Minibinder design against the CdiI immunity protein domain-containing protein from Kribbella

Target sequence: MTEEIHVSYSGEYWLKHSDAPFATFLAVVQSHLHSEADPDNFAALKRRAQSDRPDDAELQTFRSELSRLLAGDREGLPSDAIGLAADGDDWSTDDEFLLWLWQQLYPNEPVPSGQ

Starting binder sequence: SEEREMLEAIKEALLEAIEALREIKRDARNGLFAESASINQLPEELGEEKKRLKREAMERYKAIKAVIEAKMAVLKQALEEVEEKLAQ

Predicted complex (target, then binder):
């Protein structure tokens, strides 16, 4: 069932497009950063990013996809997908959101650019 | 024209005001994250109190967010009207 305010950031998007570009990134953003999400979820995401475990496959994929987005690779990504996943008009552009997110999760690492 | 120059100035002022409101909203959300982190540092024996404090923090954030978004909606409507006039 689609809720009026927070529709479609659910698994429906991913179920129709199981190999969709950036699917892991969008799912992690929705579950941890959506404006209605429990704020402890973002703290947990920060801890996962800081631990950087090789066996945390979801987060390794998330990091790879975030890096690609920051480097400018948006092939196959609907222009409104990031904003919908985050429920966000908190940043005027996706680039500002992505940069903020990298700096929150990987503050001691250079921002990816051009790979 | 003088009218077009005035409309462009109004558009820039509206964009600046909208961006200032976005910054306030971001600061409020970052404040919620920081408050939740502080609450988590309280002793586990206070589990129910920690839940209450987090609930209260989220309600304060939602109230601020709602006020900011209402103000942004008014400004975005005004911006849309200015942009329509500039497109003529």
């Amino acid at each position: 069932m689609t809720e009026e305010i927070h529709v479609s950031y659910s698994g429906e998007y991913w179920l129709k497009h199981s190999d969709a570009p950036f699917a892991t990134f969008l799912a992690v953003v929705q579950s941890h950063l959506h404006s209605e999400a429990d704020p402890d979820n973002f703290a947990a995401l920060k801890r996962r990013a800081q631990s950087d475990r090789p066996d945390d496959a979801e987060l390794q994929t998330f990091r790879s996809e975030l890096s690609r987005l920051l480097a400018g690779d948006r092939e196959g990504l609907p222009s409104d997908a990031i904003g919908l996943a985050a429920d966000g008009d908190d940043w005027s552009t996706d680039d500002e959101f992505l940069l903020w997110l990298w700096q929150q999760l990987y503050p001691n690492e250079p921002v990816p650019s051009g790979q | 024209s003088e009218e077009r120059e005035m409309l462009e100035a109004i558009k820039e002022a509206l964009l600046e005001a909208i961006e200032a409101l976005r910054e306030i909203k971001r600061d409020a959300r970052n404040g919620l994250f920081a408050e939740s982190a502080s609450i988590n540092q309280l002793p586990e024996e206070l589990g129910e109190e920690k839940k209450r404090l987090k609930r209260e923090a989220m309600e304060r954030y939602k109230a601020i967010k709602a006020v900011i978004e209402a103000k942004m909606a008014v400004l975005k409507q005004a911006l849309e009207e200015v942009e329509e006039k500039l497109a003529q």

All structures and binding outcomes here are predictions from a computer model, and none has been measured in an experiment.

Mutant 1. The edit is lysine 54 to tyrosine, in the binder's second helix. The model cannot place the starting design on the target with any certainty, so Lys54 has no known partners. The result is a predicted loss, and the starting design stays as the baseline. The mutant has no reliable placement either. Giving up a positive charge may be costly against an acidic target, but there are no contacts to confirm this.

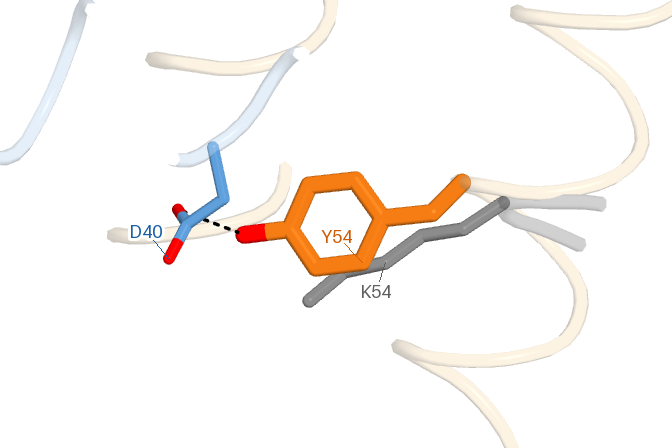
Lysine 54 to tyrosine near target Asp40, with the old side chain in gray, the new one in orange and the target's residues in blue. In every panel, a dashed line is a polar contact in that particular model; the description keeps to bonds found in a majority of the models.

Mutant 2. Lysine 65, further along the second helix and also without assignable contacts, goes to methionine. This mutant is less likely to bind, by the model, and is dropped. Its position on the target remains uncertain. Methionine has much of lysine's length without its charge, which tentatively suggests that the charge is useful here.

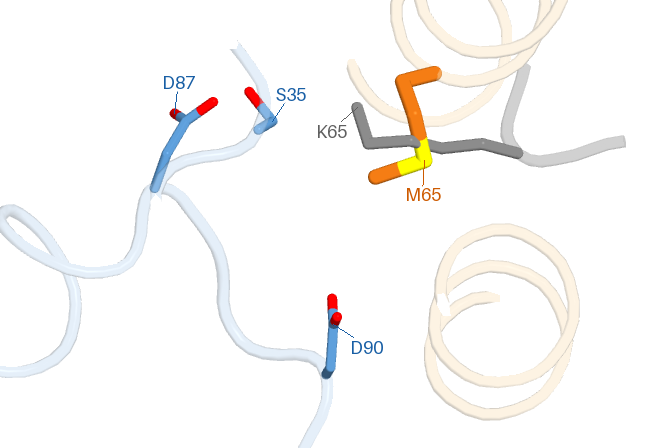
Lysine 65 to methionine, shown with target Ser35, Asp87 and Asp90.

Mutant 3. In the binder's first helix, asparagine 40 changes to glutamine. What Asn40 touches cannot be read from the baseline. Predicted binding is about the same, and the edit is not kept. The complex is still unresolved, so little can be concluded about lengthening this amide side chain by one carbon.

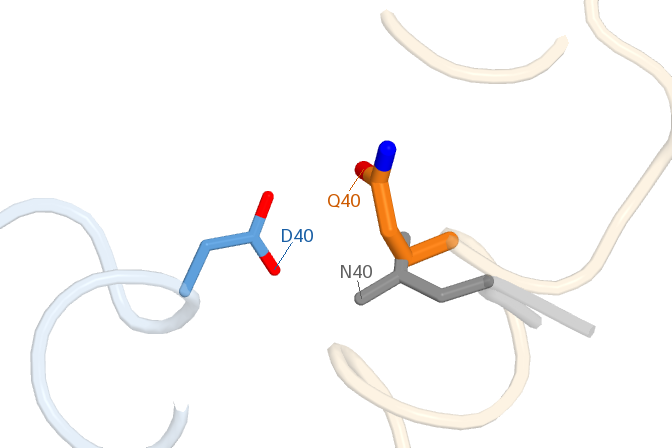
Binder asparagine 40 to glutamine, shown with target Asp40.

Mutant 4. The edit is methionine 72 to isoleucine, in the second helix, where the old residue again has no identifiable partner. The model gives a predicted gain, and this mutant becomes the baseline. The binder now settles on the target well enough for its contacts to be read. Ile72 only grazes target Asp89, which is too little to explain the gain. The stiffer, branched side chain may instead help the binder's helices pack together.

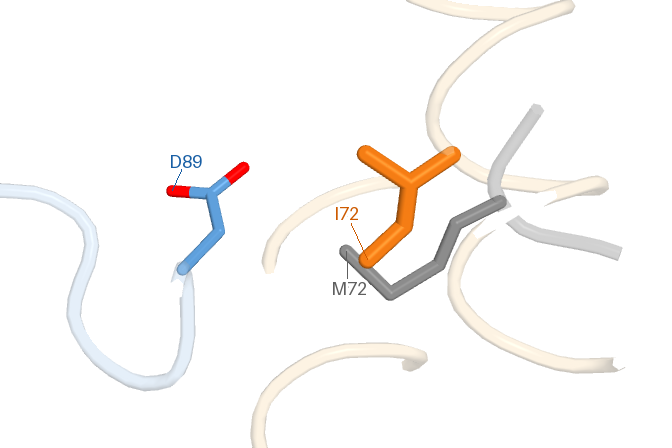
Methionine 72 to isoleucine, shown with target Asp89.

Mutant 5. Methionine 58, in the second helix, changes to tyrosine. In the baseline, Met58 rests against Glu36 in a target loop. A large predicted loss follows, so Met58 stays. The model can no longer say where the binder sits. A flexible methionine can mold itself to a loop, whereas a rigid ring probably needs more room than this spot offers.

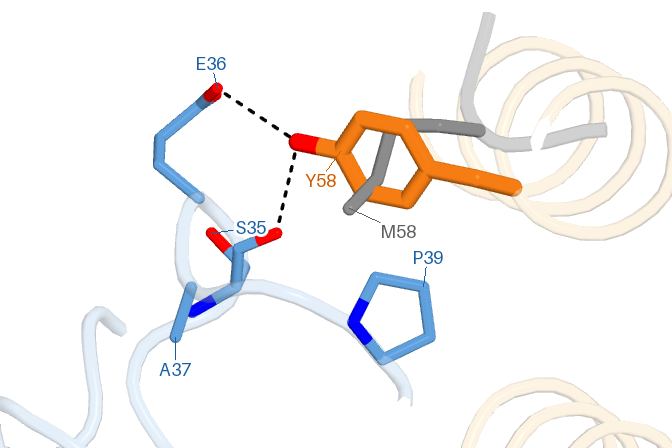
Methionine 58 to tyrosine, shown with target Ser35, Glu36, Ala37 and Pro39.

Mutant 6. The same methionine 58, lying against target Glu36, goes to phenylalanine. The mutant is predicted to bind much more weakly and is discarded. Its placement is again uncertain. Phenylalanine lacks tyrosine's hydroxyl and fares similarly, so the likely problem in both is the bulk and shape of the ring.

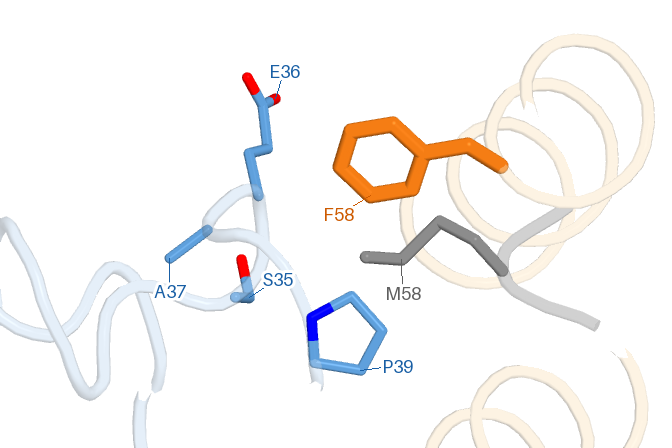
Methionine 58 to phenylalanine, shown with target Ser35, Glu36, Ala37 and Pro39.

Mutant 7. The edit is arginine 22 to threonine, in the first helix. Arg22 lies along the target loop formed by Asp89, Asp90, Trp91 and Ser92, making a salt bridge with Asp89 and a hydrogen bond to its backbone. By the model, the mutant is far less likely to bind, and the baseline stands. No dependable arrangement of the complex remains. Threonine is short and neutral, so it presumably can neither span the loop nor pair with its negative charge.

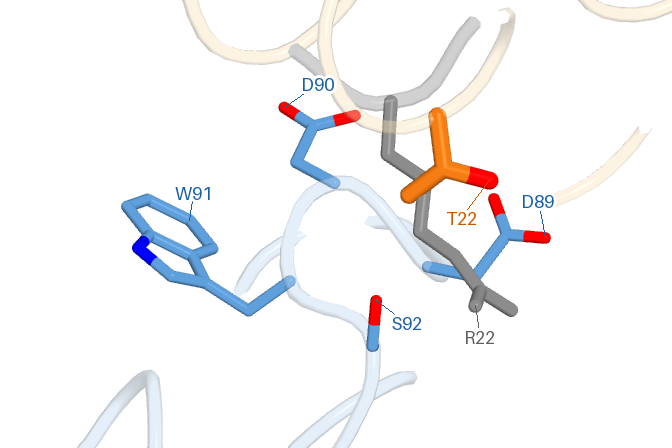
Arginine 22 to threonine, shown with target Asp89, Asp90, Trp91 and Ser92.

Mutant 8. Lysine 65 changes to histidine. In the current baseline, this second-helix lysine touches target Ser35 and forms a salt bridge with target Asp87. The predicted loss is large, and Lys65 is retained. The binder has no clear position on the target. Histidine is shorter and mostly uncharged at neutral pH. Together with the methionine in mutant 2, this suggests that the site needs a positive charge on a long side chain.

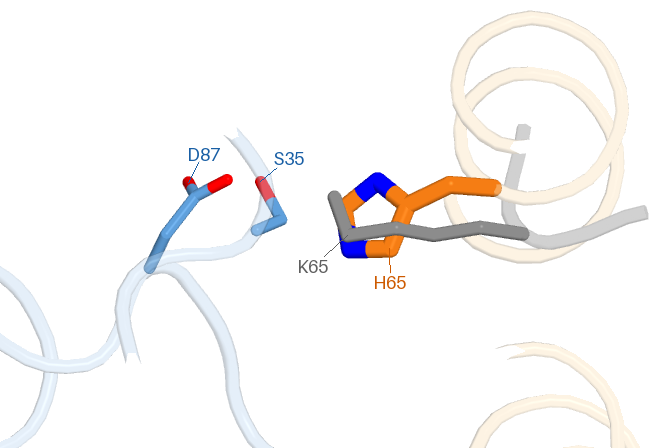
Lysine 65 to histidine, shown with target Ser35 and Asp87.

Mutant 9. Leucine 32, a first-helix residue that sits against target Pro39, goes to phenylalanine. The model predicts much weaker binding, and the edit is left behind. The mutant cannot be placed reliably. Aromatic rings often stack well on proline, but the space here may suit only something as compact as leucine.

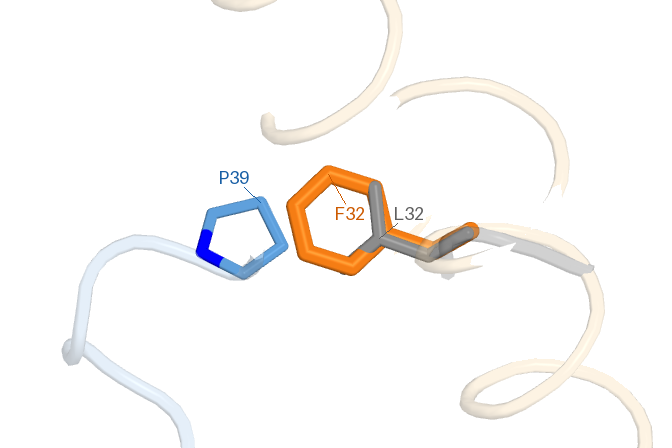
Leucine 32 to phenylalanine, with the mutant laid onto the baseline's pose and shown with target Pro39.

Mutant 10. The edit is lysine 62 to asparagine, in the second helix, where Lys62 leans on target Glu36. It brings a large predicted loss and is not carried forward. The model is again unsure how the two proteins meet. Asparagine probably lacks both the reach to touch the glutamate and the charge to attract it.

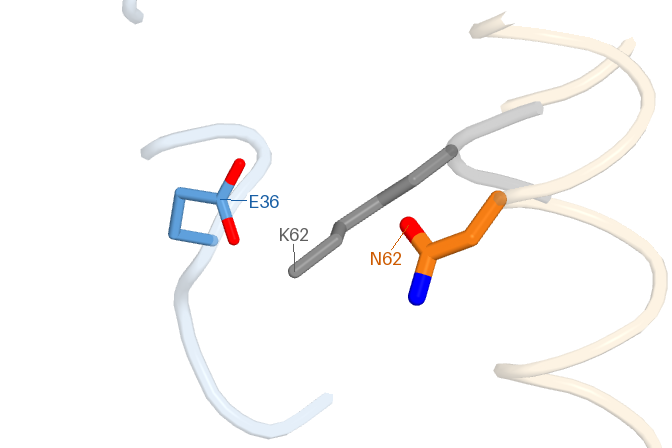
Lysine 62 to asparagine, shown with target Glu36.

Mutant 11. Serine 36, in the binder's first helix, changes to asparagine. Ser36 touches target Pro39 and hydrogen bonds to target Asp40. This mutant is predicted to bind more weakly, so the serine stays. Asn36 still meets Pro39, but the hydrogen bond is gone. The larger side chain may be unable to aim its amide at Asp40 in the space available.

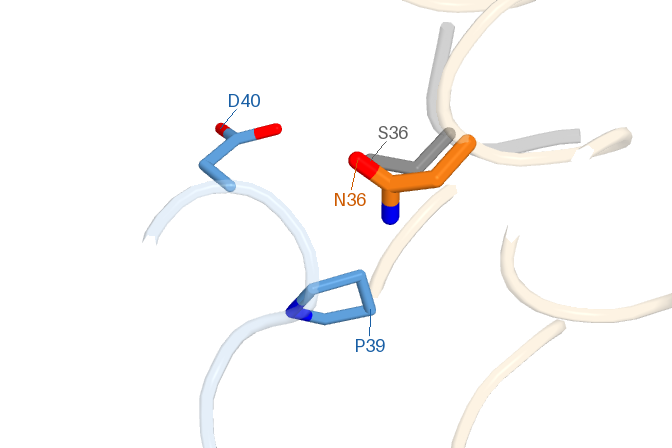
Binder serine 36 to asparagine, shown with target Pro39 and Asp40.

Mutant 12. The edit is lysine 25 to leucine, in the first helix. Lys25 contacts target Asp90, forms a salt bridge with it and hydrogen bonds to the backbone of target Asp89. The mutant is far more likely to bind, by the model, and becomes the new baseline. Leu25 gives up the polar bonds and lies against both Asp89 and Asp90. Elsewhere, binder Lys65 gains a hydrogen bond to the backbone of target Asp87. Binder Glu69 gains one to the backbone of Asp89, although it also comes close to the like charge of Asp90. A compact nonpolar residue may let this loop seat better against both helices, outweighing the lost salt bridge.

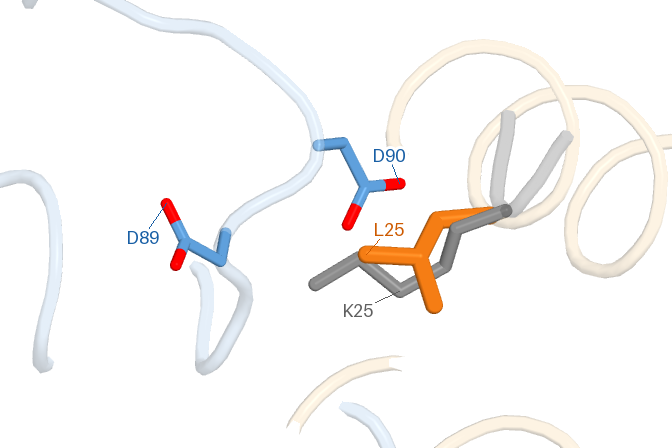
Lysine 25 to leucine, shown with target Asp89 and Asp90.

Mutant 13. Phenylalanine 33, in the binder's first helix, goes to tryptophan. The old ring lies against target Pro39 and Phe42. The outcome is a predicted gain, and the baseline now carries Trp33 along with Leu25 and Ile72. The tryptophan keeps the old contacts and extends to target Leu33 and Trp100, while binder Arg29 comes to rest against target Asp90. The larger ring probably fills a hydrophobic patch that phenylalanine only partly covers.

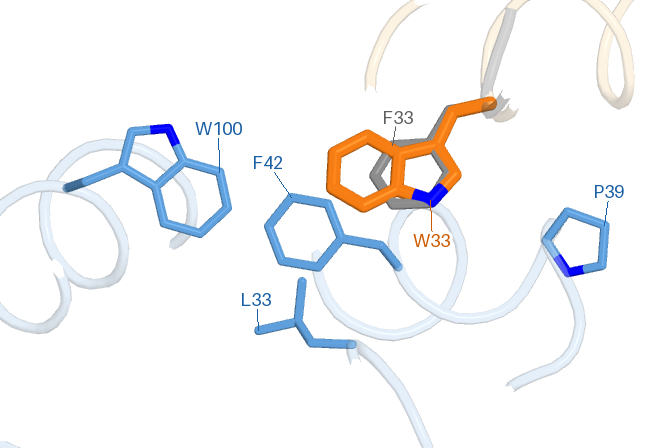
Binder phenylalanine 33 to tryptophan, shown with target Leu33, Pro39, Phe42 and Trp100.

Mutant 14. Leucine 25, which lies against target Asp89 and Asp90, changes to arginine. Predicted binding is much weaker, and Leu25 is kept. Arg25 touches both aspartates, with a salt bridge to Asp90 and a hydrogen bond to the backbone of Asp89. However, binder Arg29 loses its close contact with Asp90 and trades a backbone hydrogen bond at target Ala86 for one at target His34. Binder Tyr61 also leaves target Ser35. Both lysine and arginine do worse than leucine here, perhaps because a long positive side chain competes with the neighboring arginines for the same loop.

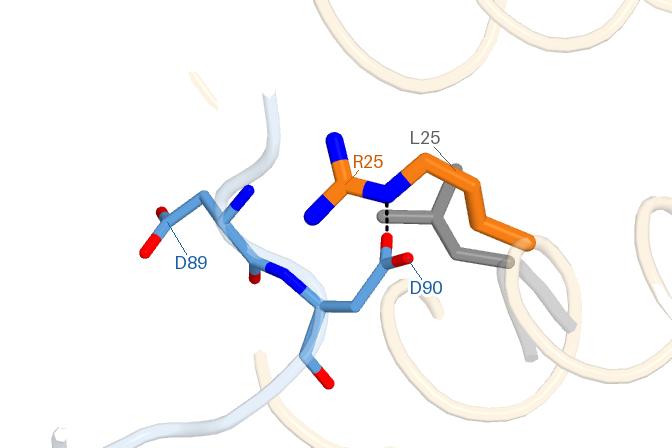
Leucine 25 to arginine, shown with target Asp89 and Asp90.

Mutant 15. The edit is serine 36 to tyrosine, replacing the binder residue that touches target Pro39 and hydrogen bonds to target Asp40. The model makes this mutant far less likely to bind, and it is set aside. Tyr36 reaches Pro39 but makes no bond to Asp40. Binder Arg29 shifts onto target Ser35, losing its contact with Asp90 and its hydrogen bond to the Ala86 backbone. The ring seems too large for the site and may push the first helix out of place.

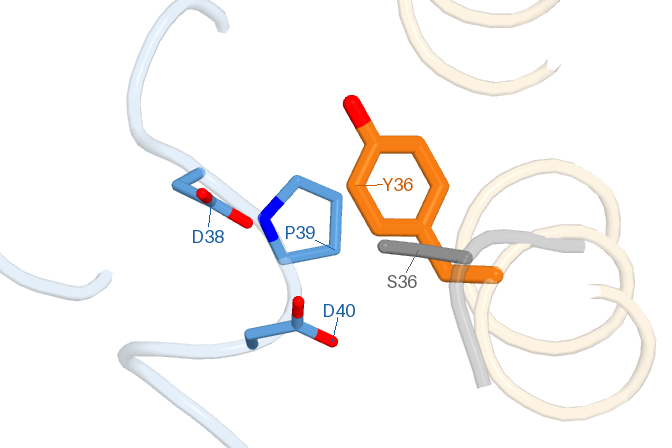
Binder serine 36 to tyrosine, shown with target Asp38, Pro39 and Asp40.

Mutant 16. Methionine 6 goes to lysine, near the start of the first helix, where it has no lasting contact with the target. Predicted binding is essentially unchanged, and the baseline keeps Met6. Lys6 does not engage the target either. An extra positive charge this far from the interface appears to do little.

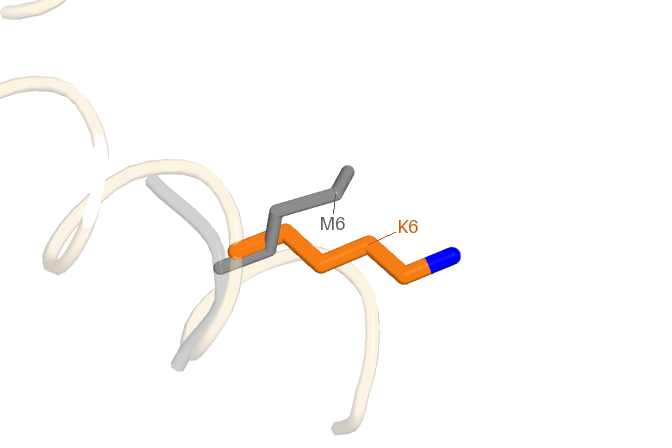
Methionine 6 to lysine, with no target residue close enough to be drawn.

Mutant 17. The edit is lysine 54 to glutamate. In the current baseline, Lys54 reaches from the second helix to form a salt bridge with target Asp40. The predicted loss is large, so the lysine remains. Glu54 puts a negative charge beside Asp40, and the binder also loses the contacts of Met58 with target Glu36 and of Arg29 with target Asp90. Attraction has probably turned into repulsion. The tyrosine in mutant 1 likewise removes the positive charge, which fits a preference for it here.

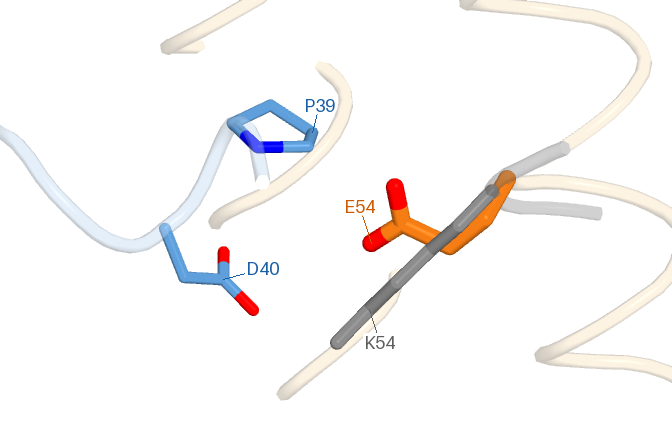
Lysine 54 to glutamate, shown with target Pro39 and Asp40.

Mutant 18. Binder serine 36, with its contact to target Pro39 and hydrogen bond to target Asp40, changes to histidine. The mutant is less likely to bind, by the model, and is not adopted. His36 preserves both interactions, but on the second helix Met58 parts from target Glu36 and Lys65 loses its salt bridge with target Asp87. The hydrogen bond alone is apparently not enough, and making room for the ring may disturb the wider fit.

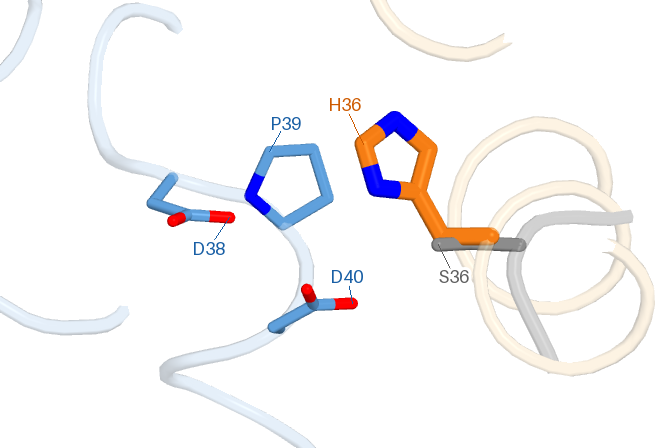
Binder serine 36 to histidine, shown with target Asp38, Pro39 and Asp40.

Mutant 19. The edit is serine 36 to phenylalanine, again at the binder position that meets target Pro39 and bonds to target Asp40. This mutant is predicted to bind much more weakly, and the baseline is unchanged. Phe36 touches Pro39, but its side chain cannot form the hydrogen bond. Every replacement tried here is larger than serine and does worse, with tyrosine and phenylalanine the worst, which suggests a tight site suited to a small polar residue.

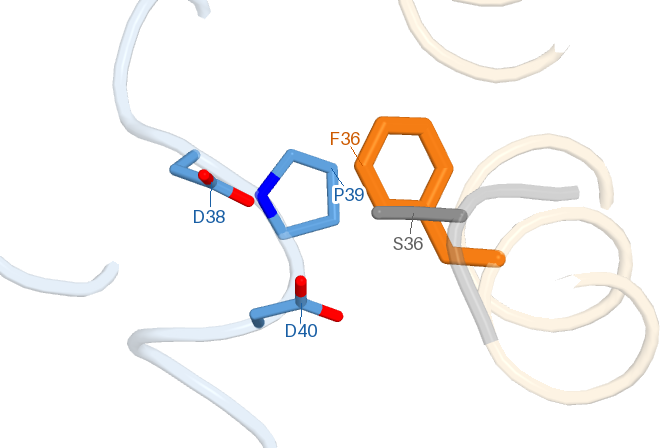
Binder serine 36 to phenylalanine, shown with target Asp38, Pro39 and Asp40.

The best design overall is mutant 13, which combines methionine 72 to isoleucine, lysine 25 to leucine and phenylalanine 33 to tryptophan. By the model, it is far more likely to bind than the starting design, and its interface is predicted with confidence.

Final binder sequence: SEEREMLEAIKEALLEAIEALREILRDARNGLWAESASINQLPEELGEEKKRLKREAMERYKAIKAVIEAKIAVLKQALEEVEEKLAQ

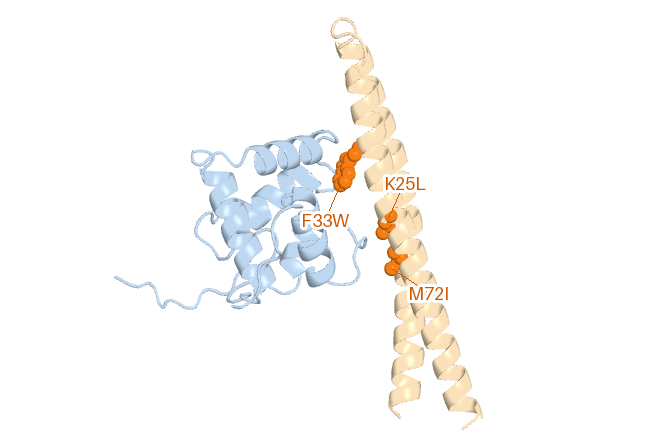
The whole final complex, with the target in pale blue, the binder in pale orange and the side chains that differ from the start as orange spheres.

The predictions favor a binder that meets this target's acidic loops with long, positive side chains at particular positions. Around the target loop from Asp87 to Ser92, binder Arg22 pairs with Asp89 and Lys65 with Asp87. Binder Arg26, Arg29, Glu69 and Lys76 also hold this loop, though none is tested by an edit. On the target's other loop, binder Lys54 pairs with Asp40 and Lys62 with Glu36.

Between these charges, the model favors a close fit of shape. Binder position 33 does best with tryptophan, covering target Leu33, Pro39, Phe42 and Trp100. Position 25 prefers leucine, even beside aspartates. Position 36 suits a small serine that bonds to target Asp40, while positions 32 and 58 suit leucine and methionine. Isoleucine is favored over methionine at 72, for reasons the contacts leave open.

The predictions argue against aromatic rings at binder positions 32, 36 and 58, against removing the positive charge at 22, 54, 62 or 65, and against placing a negative one at 54. They also argue against lysine or arginine at 25, where a salt bridge forms but the design as a whole is predicted to bind more weakly.